Client: The target is a type 11 methyltransferase from Desulforamulus ruminis.

Its sequence is: MRLHIREFKMMNTWPRRFVQKHLEWRTFQRFGLNPWQKEVLEIGCGSGYGACLLLNSSPKDYVGIDLMPEQIALARQRGLKNASFLKMDAADLNHFADESKDLIVIFGILHHVPEWKKVIKECYRVLRRDGDFYVQEPCKRFLQIWDFFLRWHHPLDSCFSLKEFENQLVAEKFTILHRRNFAGMGLYRAHKKCK

The starting design, a 91-residue minibinder, is: HKTEYERTRDAVREGIRHLRQQPDFLRELKEDADAGDEKARTSYRKVLAGTKGFLIILEFLAKNLPEDIRAALAEYREILDEMERQAAADQ

Folding the sequences together gives this model.
């Protein structure tokens, strides 16, 4: 047998990084994402690929959180200066004070979180006035198509339509400044207005 | 500063570099699956579907790029479509 499970996983991780770099990151930049001298929180940082993208723009401070300790270990191994990586549940951001971040970024992880509405509420709390929440999320139908082809099993009760997601952003008092739908992948810039 | 065209072209070229390895990887998975490895069978179907999905993304990105790039993607489309026909025939 020539096939190894580890080699299979390595051969399949690059499509996600390609999409994150060339579709999500580019679109967020077009929406005005600029980490320069900002306090940045990334929710669902994984092994730190998003951190590499964000830190290239010299933020004042970067914190990445992920639920999986093995992902945090991989992120820390990158040796990125001025970056902190914390094991944390996205639904419980009590570690962060009210209005303590200028910029929050999510690259497609809320469809894994049953309490995704609570995460949006906490993002609003943690974000400073005039701060921005940049988020990518696939719609439920997009995930159902990929799960069928890839034999992945996403929790159904945490999946949502893009309309549900947009309604929740507004219900949590965000103003959607920019949105784009790329083949069922929603991309948003959600703004916390100055009073 | 790269132009929007140059960014798109470079992204598609990067994607094609990744695609080049996929047919041989899929053939190895199919050989193991045909030899009775059920994990390889599942992996083969998953990788094939994911590679076809990724190709769709590259085709969208390449819409306004030169014909040689689009022709290269069409060759991968033919290869993957043939693999899918063979998988269907094996059932």
């Amino acid at each position: 047998m020539r096939l190894h499970i580890r080699e299979f996983k390595m051969m399949n991780t690059w499509p996600r990084r390609f999409v994150q770099k060339h579709l999500e990151w580019r679109t967020f930049q077009r929406f005005g994402l600029n980490p320069w001298q900002k306090e940045v929180l990334e929710i669902g940082c994984g092994s730190g690929y998003g951190a590499c993208l964000l830190l290239n723009s010299s933020p004042k401070d970067y914190v990445g959180i992920d639920l999986m300790p093995e992902q945090i270990a991989l992120a820390r191994q990158r040796g990125l200066k001025n970056a902190s990586f914390l094991k944390m549940d996205a639904a419980d951001l009590n570690h962060f004070a009210d209005e303590s971040k200028d910029l929050i970024v999510i690259f497609g992880i809320l469809h894994h979180v049953p309490e995704w509405k609570k995460v949006i509420k906490e993002c609003y709390r943690v974000l400073r006035r005039d701060g921005d929440f940049y988020v990518q999320e696939p719609c439920k139908r997009f995930l159902q198509i990929w799960d069928f082809f890839l034999r992945w099993h996403h929790p159904l009760d945490s999946c949502f339509s893009l309309k549900e997601f947009e309604n929740q952003l507004v219900a949590e008092k965000f103003t959607i400044l920019h949105r784009r739908n790329f083949a069922g992948m929603g991309l948003y810039r959600a703004h916390k207005k100055c009073k | 500063h790269k132009t929007e065209y140059e960014r798109t072209r470079d992204a598609v070229r990067e994607g094609i570099r990744h695609l080049r390895q996929q047919p041989d990887f899929l053939r190895e998975l199919k050989e193991d699956a045909d030899a009775g490895d059920e994990k390889a069978r599942t992996s083969y179907r998953k990788v094939l579907a994911g590679t076809k999905g990724f190709l769709i993304i590259l085709e969208f990105l390449a819409k306004n790029l030169p014909e040689d790039i689009r022709a290269a993607l069409a060759e991968y489309r033919e290869i993957l479509d043939e693999m899918e026909r063979q998988a269907a025939a094996d059932q």

Where does it sit?

Consultant: Two binder helices lie against a largely helical site. The target presents a hydrophobic stretch of Phe8, Met11, Trp14, Pro15 and Phe18, followed by His22, Arg26 and Arg30. All structures here are models, and the binding outcomes are predicted from them, not measured.

Client: Trial 1 is Glu14Phe. The binder's glutamate forms a salt bridge with target Lys21 and a hydrogen bond with His22. What happens?

Consultant: The variant comes out far behind in the prediction, with no reliable placement on the target. Phenylalanine can make neither polar interaction, which probably accounts for the loss.

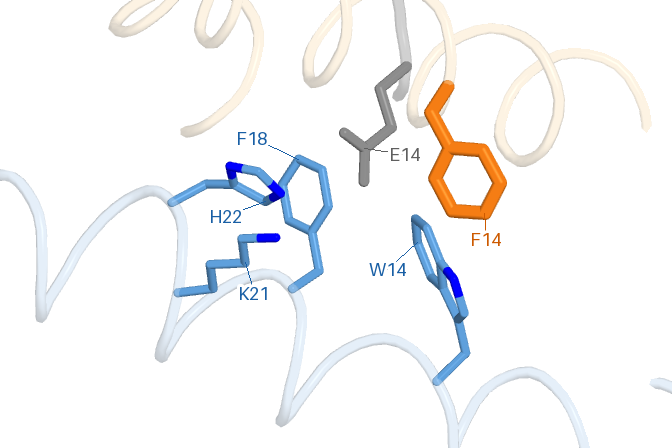
Glu14Phe near target Trp14, Phe18, Lys21 and His22, with the old side chain gray, the new one orange and target residues blue. Only one of the repeated predictions is pictured each time, with dashes for its possible hydrogen bonds; the text follows the consensus of the predictions, so the two can differ.

Client: Trial 2 combines His18Glu, Gln22Met and Phe25Leu. The first two positions touch target Trp14, and the third touches Leu3, Phe8 and Met11.

Consultant: Predicted binding is about level, so the starting design remains the parent sequence. Both new residues beside Trp14 still reach it, while binder Leu25 only grazes target Glu7. Gains and losses could be cancelling out.

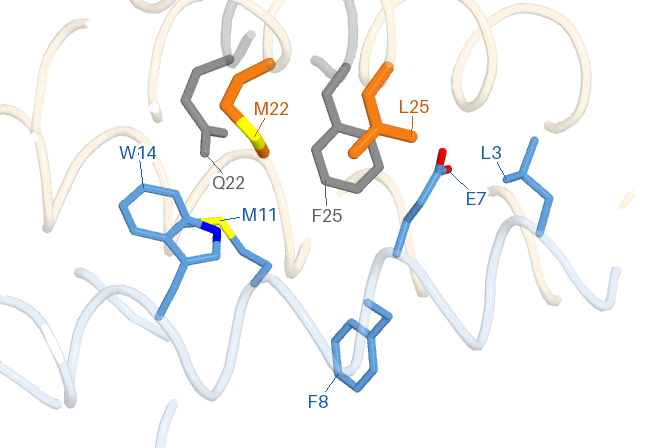
Phe25Leu and Gln22Met with target Leu3, Glu7, Phe8, Met11 and Trp14.

Client: What about Lys46Met in trial 3? That lysine rests against target Trp152.

Consultant: It is computed to be unfavorable. Methionine just brushes target Phe149, and the binder shifts, gaining contact with target Pro15 and Leu23 while its Gln22 leaves Trp14. Losing the packing against Trp152 may be the cost.

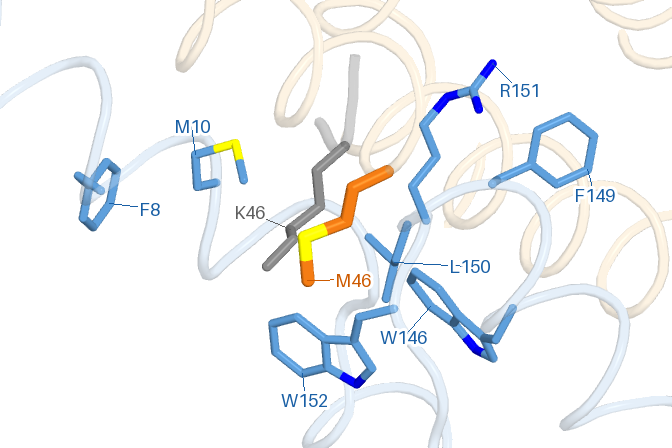
Lys46Met with target residues including Phe149 and Trp152.

Client: Trial 4 is Phe60Gln, where the phenylalanine has no consistent contact with the target.

Consultant: This is expected to be a stronger binder and becomes the parent sequence. Gln60 lies against target Phe182, and in the shifted pose binder Ile57 reaches target Phe142, though Gln22 loses Trp14. The benefit plausibly comes from engaging this additional aromatic surface.

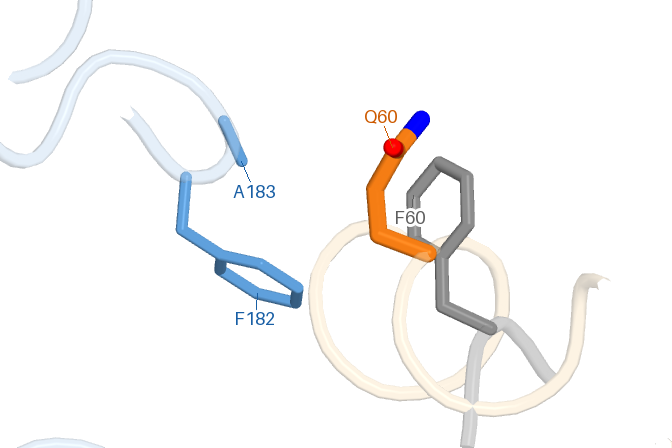
Phe60Gln beside target Phe182 and Ala183.

Client: Trial 5 brings Glu4Tyr, Val47Ile and Ile56Glu. Binder Glu4 pairs with target Arg26 and Arg30, Val47 lightly touches Met11 and Phe148, and Ile56 meets Ile145.

Consultant: Together they are computed to be highly unfavorable, and no convincing complex emerges. Removing the salt bridges or placing a charge beside hydrophobic Ile145 could each hurt, but the trial cannot separate the mutations.

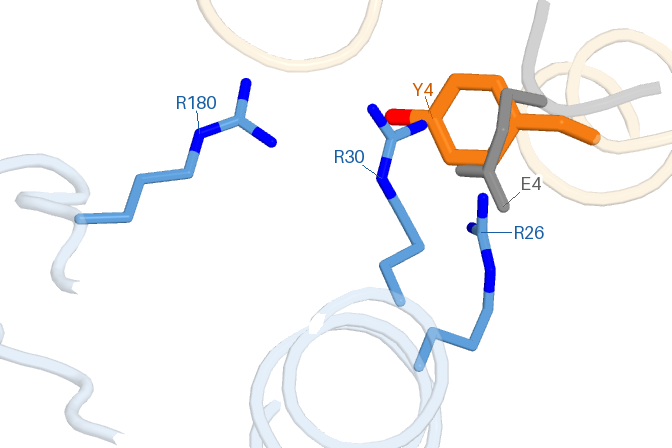
Glu4Tyr with target Arg26, Arg30 and Arg180.

Client: In trial 6, Ala11Ile replaces an alanine that sits against target His22. How does it fare?

Consultant: It is expected to be a much weaker binder. Isoleucine touches target Phe18, His22 and Arg26, but the binder moves: its Leu61 leaves Phe18, and its Ile57 trades Phe142 for Val19. A branched side chain probably needs more room than this close approach allows.

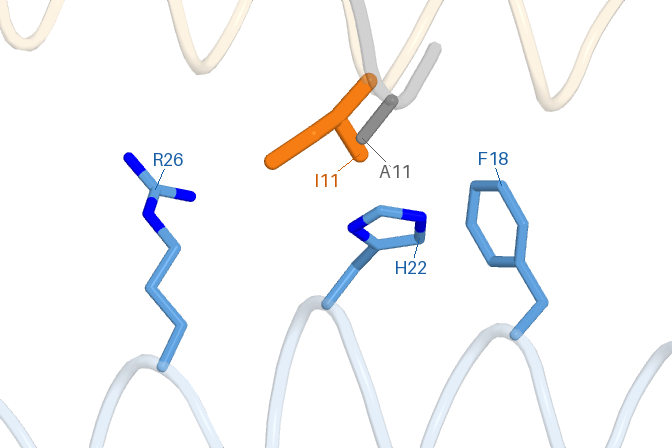
Ala11Ile with target Phe18, His22 and Arg26.

Client: Trial 7 is Ile56Phe, at the isoleucine touching target Ile145.

Consultant: The prediction puts it ahead, and it joins Gln60 in the parent sequence. Phe56 lies against target Ala183. Elsewhere, binder Arg7 packs against target Arg26, while binder Phe25 touches target Arg6 and Glu28 forms a salt bridge with it. The larger ring may suit this nonpolar edge, although the distant contacts could also contribute.

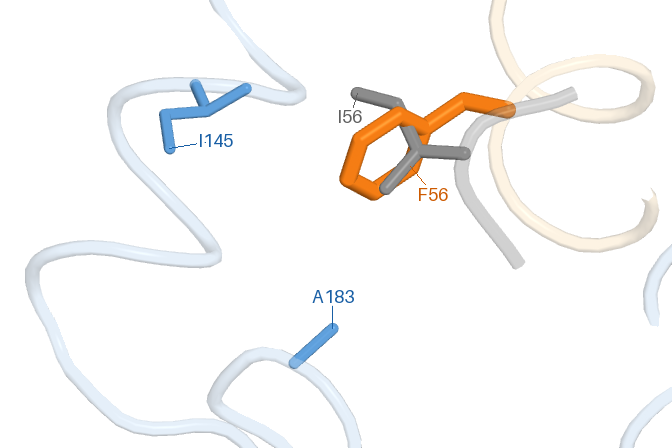
Ile56Phe with target Ile145 and Ala183.

Client: Trial 8 combines Arg7Phe, His18Phe and Leu61Met. Binder Arg7 has packing and a backbone hydrogen bond with target Arg26, His18 touches Trp14, and Leu61 touches target Phe18 and Phe182.

Consultant: The set is computed to be favorable, and all three mutations carry forward. Binder Phe7 stays against Arg26, binder Phe18 spans target Met11, Trp14 and Pro15, and Met61 adds target Leu23. The pose shifts, bringing binder Gln22 and Phe25 onto Met11 and giving up the Arg6 contacts. Broader hydrophobic coverage is a likely reason, though no single mutation can take the credit.

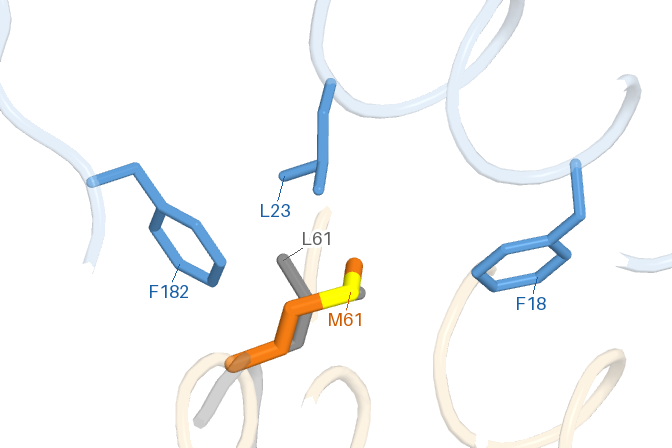
Leu61Met with target Phe18, Leu23 and Phe182.

Client: Trial 9 is Phe18Val, at the binder ring now covering target Met11, Trp14 and Pro15.

Consultant: That falls far behind in the prediction. Valine keeps only Trp14, and a new contact between binder Phe25 and target Leu3 does not compensate. Because this mutation stands alone, it suggests that the ring's reach across the patch matters.

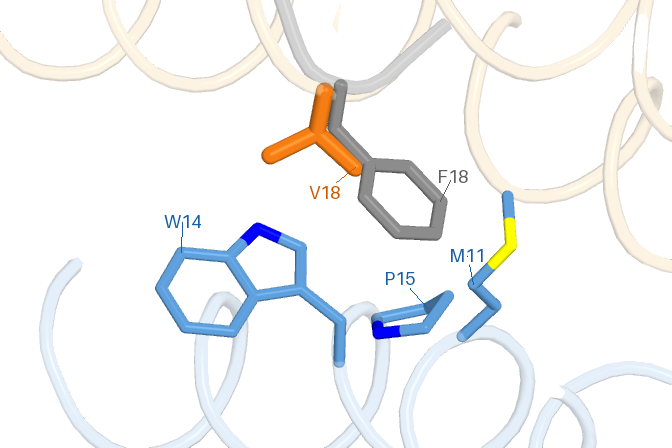
Binder Phe18Val with target Met11, Trp14 and Pro15.

Client: Trial 10 has Phe25Gly, Lys52Glu and Leu58Met. Binder Phe25 rests on target Phe8 and Met11, Lys52 has no regular partner, and Leu58 meets target Phe18.

Consultant: A much weaker binder is expected. Gly25 loses its hold, Glu52 gains a salt bridge with target Arg141, and Met58 keeps its partner as the pose shifts. Glycine is a reasonable suspect, since it removes packing and tends to loosen helices, but its effect is not isolated.

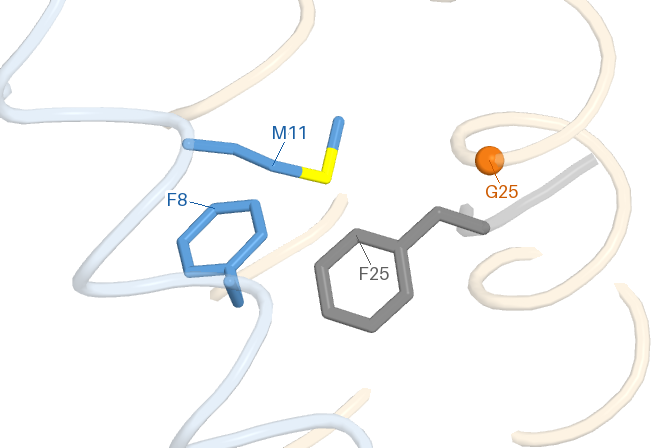
Phe25Gly with target Phe8 and Met11.

Client: Trial 11 makes Glu4Gln, Glu14His and Phe54Pro. Binder Glu4 pairs with target Arg26 and Arg30, Glu14 touches Trp14 and hydrogen-bonds to His22, and Phe54 covers target Trp14, Pro15 and Phe18.

Consultant: The combination is computed to be strongly unfavorable, leaving no trustworthy pose. It removes two charges and a central ring, and puts proline into a helix. Any of these could be responsible.

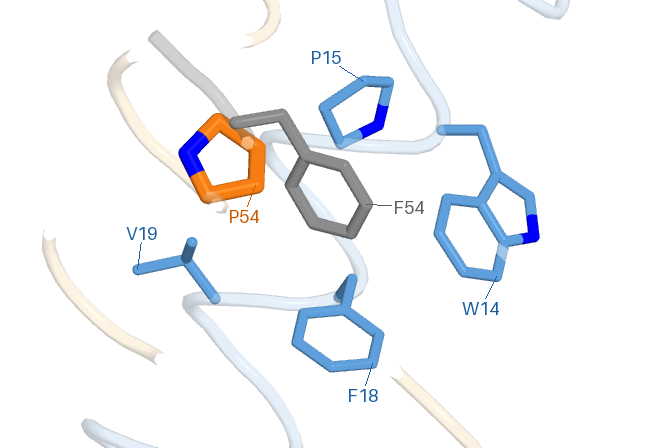
Phe54Pro, overlaid on the parent's pose, with target Trp14, Pro15, Phe18 and Val19.

Client: And Pro23Val in trial 12? That proline makes no lasting contact with the target.

Consultant: It comes out behind in the prediction. Valine makes no lasting contact either, so the interface does not explain the result.

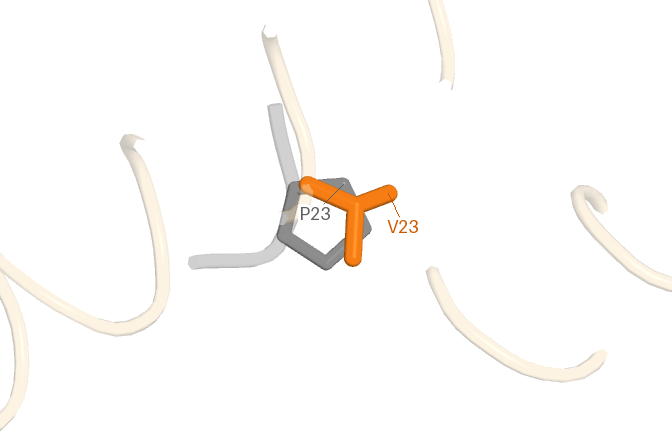
Pro23Val, with no target residue close enough to be drawn.

Client: Trial 13 is Gln22Glu, where the glutamine lies against target Met11.

Consultant: This variant is expected to be a weaker binder. Glutamate keeps the contact and has nearly the same shape, so the likely problem is a negative charge beside a nonpolar surface.

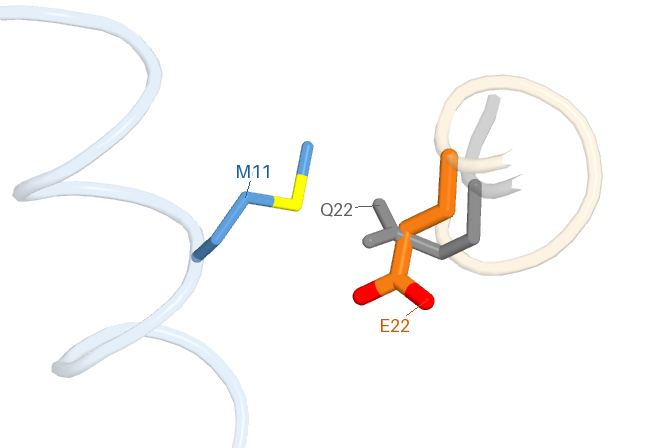
Gln22Glu beside target Met11.

Client: Trial 14 is Lys46Tyr. In the current parent sequence, the lysine only skims target Trp152.

Consultant: The prediction is essentially unchanged, and lysine stays. Tyrosine packs against target Phe8 and Trp152 and hydrogen-bonds to Asn12, but binder Gln22 and Phe25 both lose Met11. The gains and losses appear to balance.

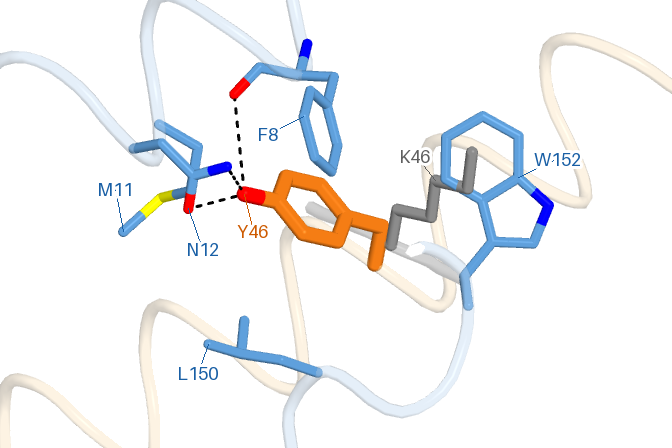
Lys46Tyr with target Phe8, Met11, Asn12, Leu150 and Trp152.

Client: Trial 15 is Phe54Arg, at the ring lying on target Trp14, Pro15 and Phe18.

Consultant: It is computed to be very unfavorable, and the binder finds no dependable position. The mutation probably sacrifices aromatic packing while pushing a charge into the hydrophobic center of the site.

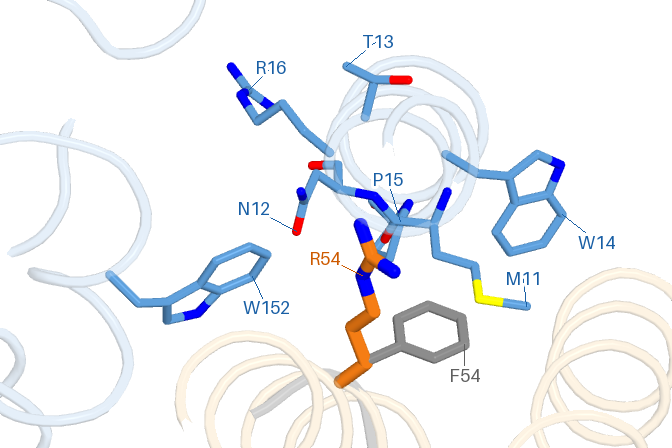
Phe54Arg, overlaid on the parent's pose, with target residues including Trp14, Pro15 and Arg16.

Client: Which design is best overall?

Consultant: The one carrying Arg7Phe, His18Phe, Ile56Phe, Phe60Gln and Leu61Met. It comes out far ahead of the start in the prediction, with a confidently modeled interface.

Its sequence is: HKTEYEFTRDAVREGIRFLRQQPDFLRELKEDADAGDEKARTSYRKVLAGTKGFLFILEQMAKNLPEDIRAALAEYREILDEMERQAAADQ

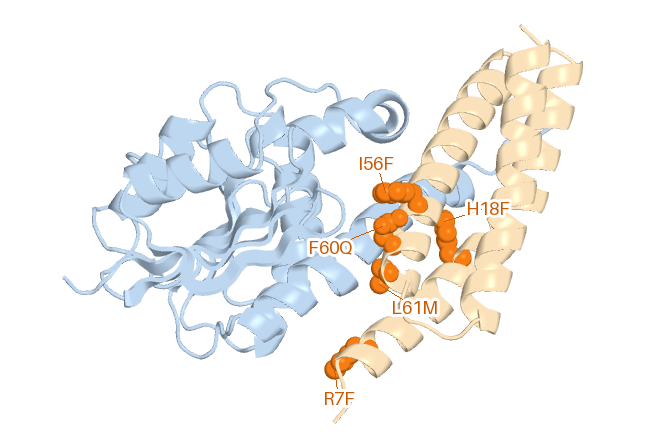
The whole final complex, with the target pale blue, the binder pale orange and side chains that differ from the start as orange spheres.

Client: So what does this target want from a binder?

Consultant: The predictions favor large hydrophobic side chains over target Met11, Trp14, Pro15 and Phe18. Binder Phe18 and Phe54 have the clearest support, since a single replacement at either is very costly. Binder Phe25, Leu58 and Met61 extend that packing, and Phe7 lies against target Arg26, though none of their effects is isolated. Near target Phe182 and Ala183, phenylalanine at binder position 56 and glutamine at 60 each improve predicted binding.

At the polar end, the predictions favor a small residue at binder position 11 and Glu14 as a hydrogen-bond partner for target His22. Binder Glu4 looks worth keeping opposite target Arg26 and Arg30, although it changes only alongside other mutations.

They argue against bulk at binder position 11, phenylalanine at 14, a short branched side chain at 18, negative charge at 22, valine at 23, methionine at 46 and arginine at 54. Glycine at 25 and proline at 54 are also suspect. Extra contacts alone do not ensure stronger predicted binding, especially when existing packing is lost to make them.